Interviewer: What surface of the target does the binder cover?

Designer: A stretch of helices and adjoining loops, running out to the C-terminal tail, on a TetR/AcrR family transcriptional regulator from Rhodobacterales. The binder is a 65-residue miniprotein that lays two helices across it. All structures and outcomes here come from computational prediction, and none is measured.

Interviewer: The target sequence is: MRRALDAAHLLMIEGGFDEVQLSHISRESGVSTGSLYHHFGSKEGIIIRLVEEFTESAKADLAALSFESASFDQRLALLLDLTCKLFRDNSELYRSTAERVKTMPNIWAPLRQLRGAFEERMVEQLADELVEMGVSAPDAAIHRMVQAVLGILTHSVVFGSGPVHVDADDLEAQIFTIGRAVLLLPEA

The starting binder is: MSEEEREERREQAIEALRYLLPYVVDWYEELSSSDDDFSEEVIEEFIILLRILIRAKQSLAKLEA

Structure prediction before any mutation:
């Protein structure tokens, strides 16, 4: 099973979820198509498993972040830099997932959970200082900022266009600037 | 609110508008020019950005009144 998932992950990185087919995985991994069907049930089962493993790994990276002695801006940068890294390093996964939400509605659920984990971590690290900075509803401000940042990054990977690209040398600086501006936006 | 705090808040609202507007415009152009059906999730991300722009405009109007 581990060999099959590694092969599927490689195929996904090289050509998106269209390349994640049982025959291709069998050829790449040496695991029989019969065994693949037994373990995963379908191509869709393998794809969902890949998205789940990605989000589990991303949650572990998020939990491993250290905020010791970090300023507010440094904490925000650490959290947003990880988000940028995930999109940059996994753009084909994000693009392929977005393309399949209509036909595989369960495919998006692990990414929604990952978004929730990011927001929870950001509330833990930023909310008290946001109140001190005059943001009266810090949870809502964080939610709004996360939605904006994810929307911008999703746009870049889905369309391959836009003012900020995931491949830009200054991606982290741009996302930090935008995120901070949205986060500190005055209440309406 | 002090005059310094008011100016800071105004600058934050202007900054949010400045940085987000190009994405909303570009996103709208992509959605309107494509024959493809887009997922509900993609459309929702666009709507969220639009709501944030509206909030920034409302905040700016309150600060300038």

The first candidate is D26S together with R55Y, which I'll write D26→S + R55→Y. Binder D26 hydrogen-bonds to target H155 and touches P163, while binder R55 pairs with target E187 and lies against L185 and R144. Does binding survive intact?

Designer: Yes, and it is predicted to improve, so both replacements stay. S26 keeps the bond to H155. Y55 lies along the target's tail and hydrogen-bonds to R144 and the A188 backbone. Removing a positive charge beside R144 plausibly helps, though neither replacement is seen alone.

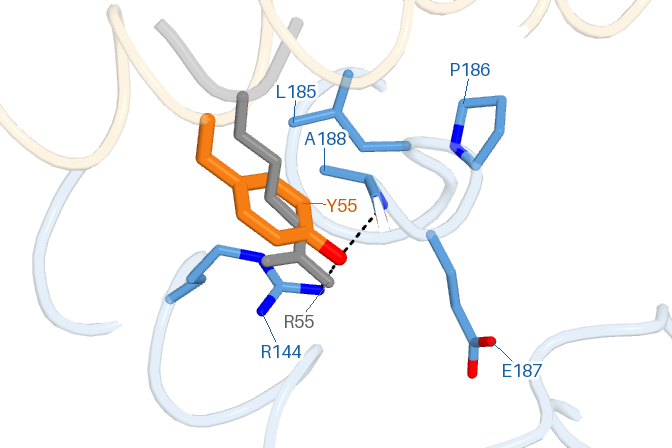
R55→Y beside target R144 and L185 through A188, with the old side chain gray, the new one orange and target residues blue. Throughout, dashed lines are the polar contacts of just the one model drawn; the description keeps to bonds found in a majority of the models.

Interviewer: Binder A16 rests against target A181 and L185. Does the A16→V variant hold on as well as the best design so far?

Designer: No, it holds less well in the prediction, so alanine stays. Valine reaches target V182, but binder L20 loses that residue and Y19 loses target T177. A branched side chain may nudge the helix out of place.

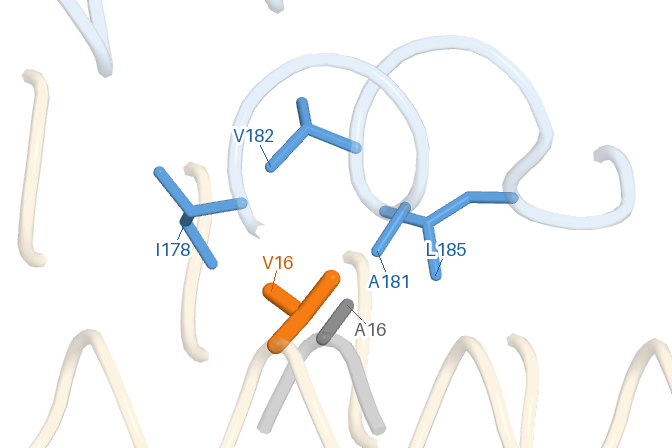
A16→V among target I178, A181, V182 and L185.

Interviewer: Binder E41 touches target V101 and W108. Would E41→F disrupt binding?

Designer: No, it enhances predicted binding and is carried forward. F41 meets target A98, W108 and T154. This largely nonpolar patch probably suits a ring better than a charge, even though salt bridges to target K102 and R115 drop out.

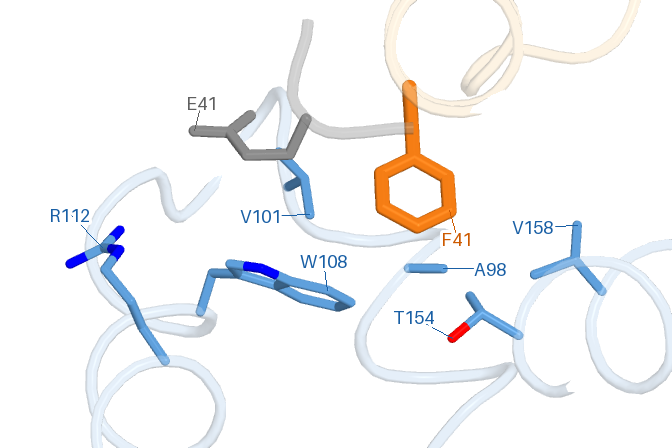
E41→F near target A98, V101, W108 and T154.

Interviewer: Binder Y23 nestles among target I152, P163, V164 and I178. Does binding survive Y23→E?

Designer: No, predicted binding weakens sharply, and tyrosine stays. No reliable placement of the binder emerges, so there are no new contacts to read. In this candidate, putting a charge among nonpolar residues may be the cost.

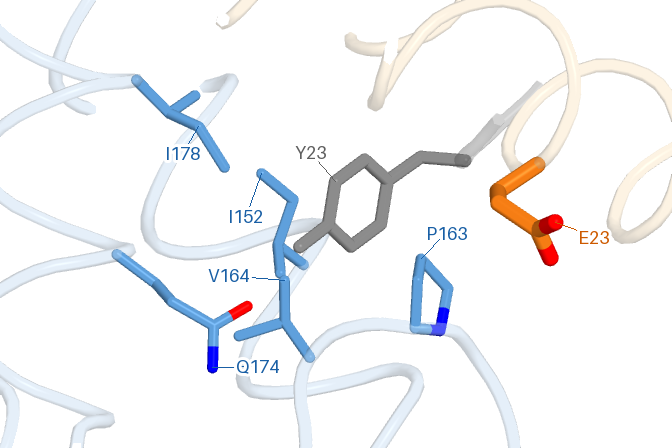
Y23→E at the site formed by target I152, P163, V164, Q174 and I178.

Interviewer: Binder S26 now only grazes target H155, G162 and P163. Does the S26→Y variant hold on as well?

Designer: Yes, about as well in the model, so serine is kept. Tyrosine covers those residues and hydrogen-bonds to target S161, but binder E30 loses its own bond to S161. The exchange may simply cancel out.

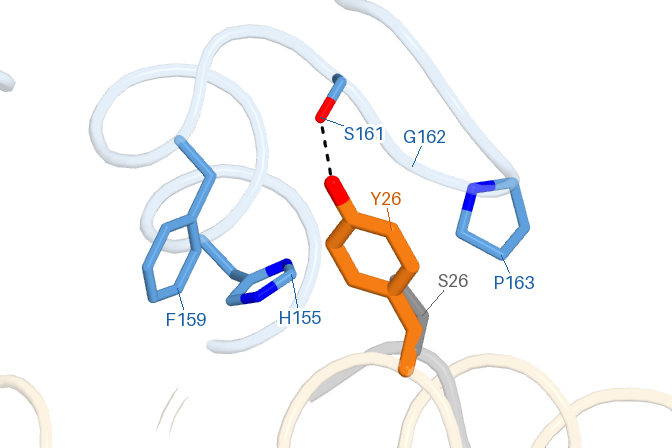
S26→Y beside target H155, S161, G162 and P163.

Interviewer: Binder S59 hydrogen-bonds to the backbone of target P186 and touches A188. Would S59→F disrupt binding?

Designer: Yes, severely, according to the prediction, and it is dropped. The complex has no trustworthy arrangement. Phenylalanine cannot make that hydrogen bond, and it may be too bulky so near the tail.

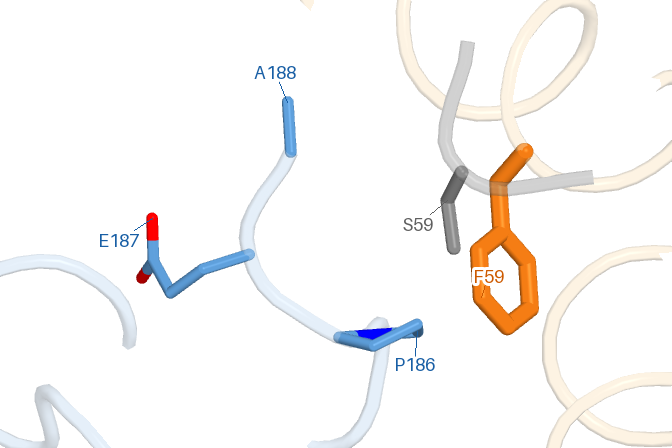
S59→F next to target P186, E187 and A188.

Interviewer: Binder W27 contacts target G151 and H155, and binder F38 contacts target F159. Does binding survive W27→I + F38→N?

Designer: No, it is predicted to weaken, so neither stays. I27 retains only H155, and N38 touches target E99 instead of F159. Losing aromatic cover here is a likely cause, but I can't divide the blame.

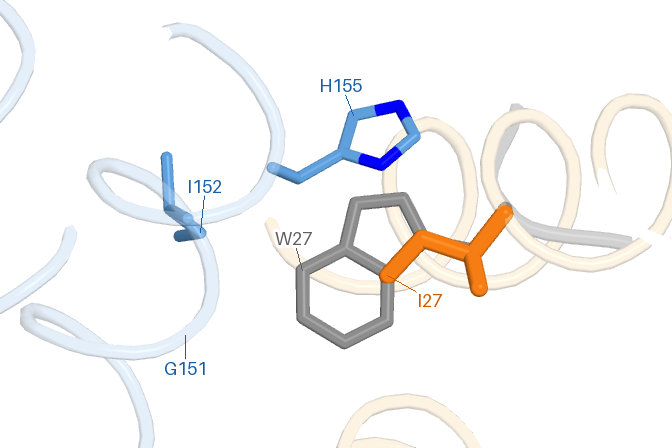
W27→I near target G151, I152 and H155.

Interviewer: Binder L20 touches target V182, and binder I52 lies against target R144, Q147 and A148. Does the L20→P + I52→N variant hold on as well?

Designer: No, its computed hold is far poorer, with no dependable bound position, and it is discarded. Proline tends to break a helix, and asparagine puts a polar group into a nonpolar contact. Either could be responsible.

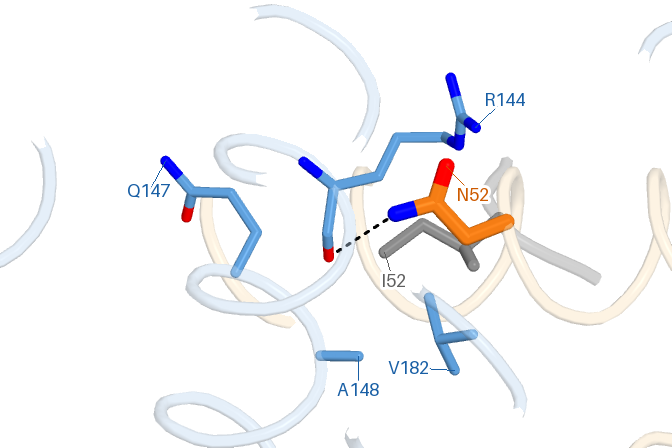
I52→N by target R144, Q147, A148 and V182.

Interviewer: Binder E30 touches target F159 and hydrogen-bonds to S161. Would E30→D disrupt binding?

Designer: No, modelled binding improves, making this the best design so far. D30 keeps both contacts and adds a hydrogen bond to target H155. The shorter side chain seems to place its carboxylate within reach of both polar partners. Binder Y23 also gains a bond to target Q174.

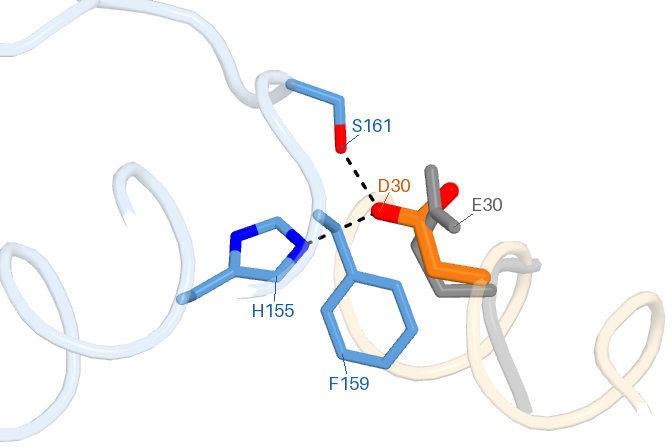
E30→D with target H155, F159 and S161.

Interviewer: Binder S34 brushes target F159, and binder E45 has only light contact with target R115 and G151. Does binding survive S34→N + E45→D?

Designer: No, it weakens in the prediction, and the pair is set aside. N34 still just brushes F159, while D45 skims G151 and T154, away from R115. The shorter acid may lack the reach, though this pair can't establish that.

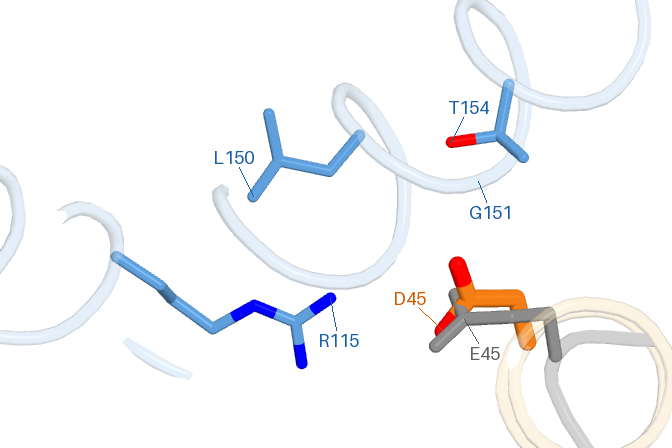
E45→D near target R115, L150, G151 and T154.

Interviewer: Binder E5 has no consistent partner, and binder Q58 just reaches target A188. Does the E5→K + Q58→R variant hold on as well?

Designer: No, it is expected to hold less well, so neither is kept. Their own contacts hardly change and don't explain the result. Elsewhere, binder Y23 loses its bond to target Q174, and binder L49 loses target A148.

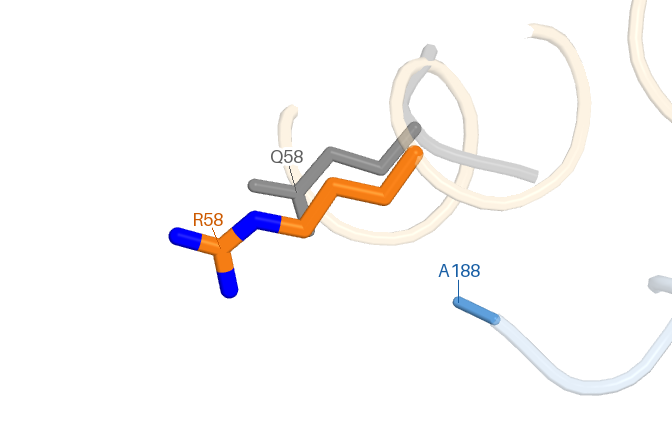
Q58→R beside target A188.

Interviewer: Binder W27 still contacts target G151 and H155, while binder F46 makes no lasting contact. Would W27→F + F46→Y disrupt binding?

Designer: No, predicted binding is enhanced, and both go forward. F27 sits against target H155 and F159, binder L31 joins it at F159, and Y46 stays clear of the target. The smaller ring may let the helix settle better, but an indirect effect of Y46 remains possible.

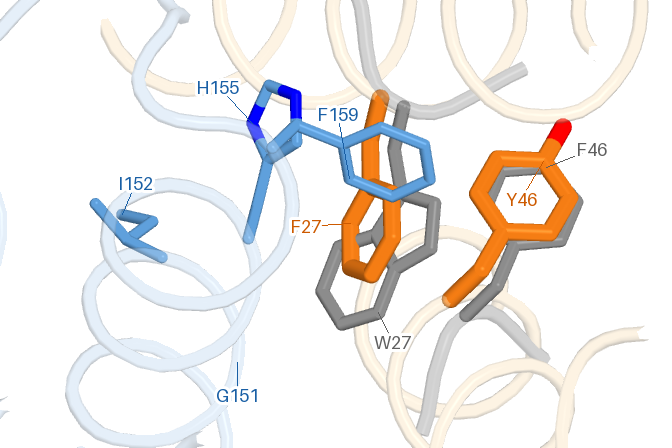
W27→F + F46→Y, with target G151, I152, H155 and F159.

Interviewer: Binder Y23 occupies its nonpolar site and bonds to target Q174, and binder I52 meets target R144, Q147 and A148. Does binding survive Y23→E + I52→V?

Designer: Yes, roughly intact in the model, though with no gain, so the best design so far stands. E23 still touches I152, P163 and V164, and hydrogen-bonds to the V164 backbone. V52 keeps R144 and A148. Since Y23→E was so costly earlier, its effect appears to depend on context. The replacements adopted since then, or V52, may compensate.

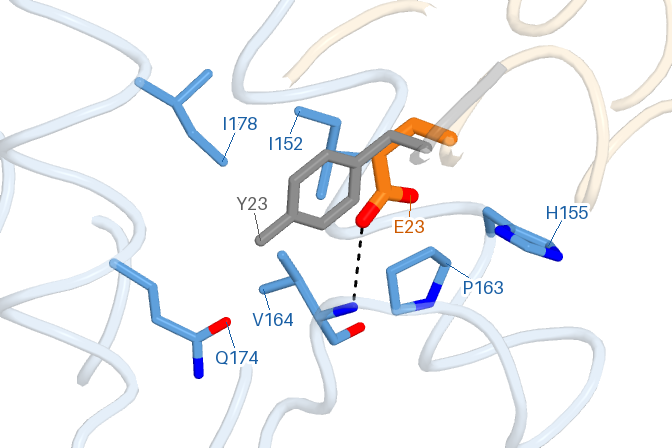
Y23→E among target I152, P163, V164, Q174 and I178.

Interviewer: Binder A16 still faces target A181 and L185. Does the A16→T variant hold on as well?

Designer: No, the predicted hold is much weaker, and alanine remains. Threonine adds contact with V182 and a hydrogen bond to the A181 backbone, yet binder contacts with target P163 and H155 fall away. Like valine, it branches close to the backbone, which suggests this spot has little room.

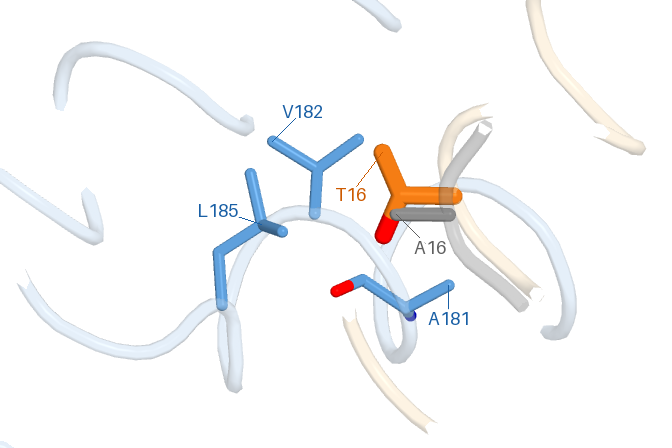
A16→T against target A181, V182 and L185.

Interviewer: In the best design so far, binder E45 forms a salt bridge with target R115 and touches G151 and T154. Would E45→D alone disrupt binding?

Designer: Yes, predicted binding suffers greatly, so glutamate stays. D45 keeps only G151. Aspartate carries the same charge but is one carbon shorter, and it probably cannot reach R115. That also fits the earlier loss with S34→N + E45→D.

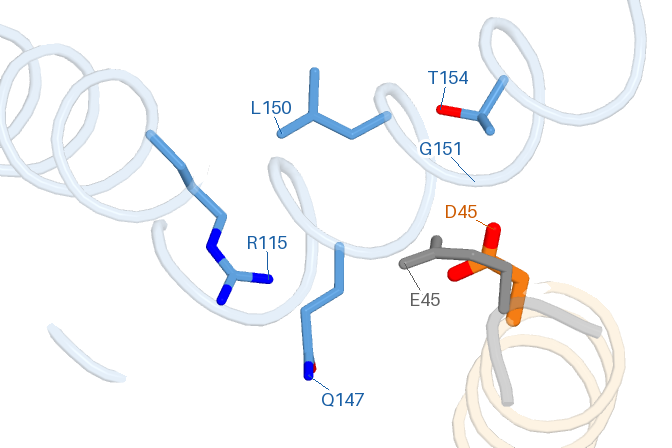
E45→D with target R115, Q147, L150, G151 and T154.

Interviewer: Which design comes out best overall?

Designer: The one carrying D26→S + W27→F + E30→D + E41→F + F46→Y + R55→Y. It is predicted to bind far better than the starting binder, with a confidently modelled interface.

Its sequence is: MSEEEREERREQAIEALRYLLPYVVSFYEDLSSSDDDFSEFVIEEYIILLRILIYAKQSLAKLEA

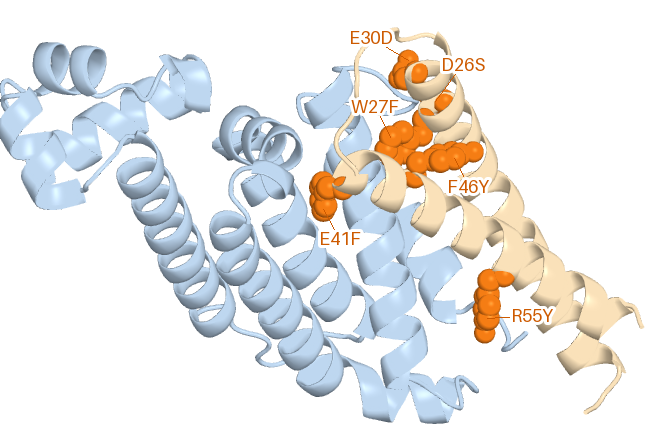
The final complex, with the target pale blue, the binder pale orange and side chains that differ from the start as orange spheres.

Interviewer: What does this target want from a binder?

Designer: The predictions favor aromatic side chains at binder position 41, against target V101 and W108, and, with less certainty because they came in paired replacements, at 27 by H155 and F159 and at 55 along the tail. They favor acids of the proper length: aspartate at 30 for target H155 and S161, and glutamate at 45 for R115. Binder positions 16 and 59 do best small, with alanine against target A181 and serine bonding to the P186 backbone.

Binder L20, F38 and I52 supply nonpolar contacts worth keeping, though none is changed alone. Tyrosine is the safer choice at 23, while 26 accepts serine or tyrosine. The predictions argue against branching at 16, bulk at 59, a shorter acid at 45, and proline at 20 combined with asparagine at 52.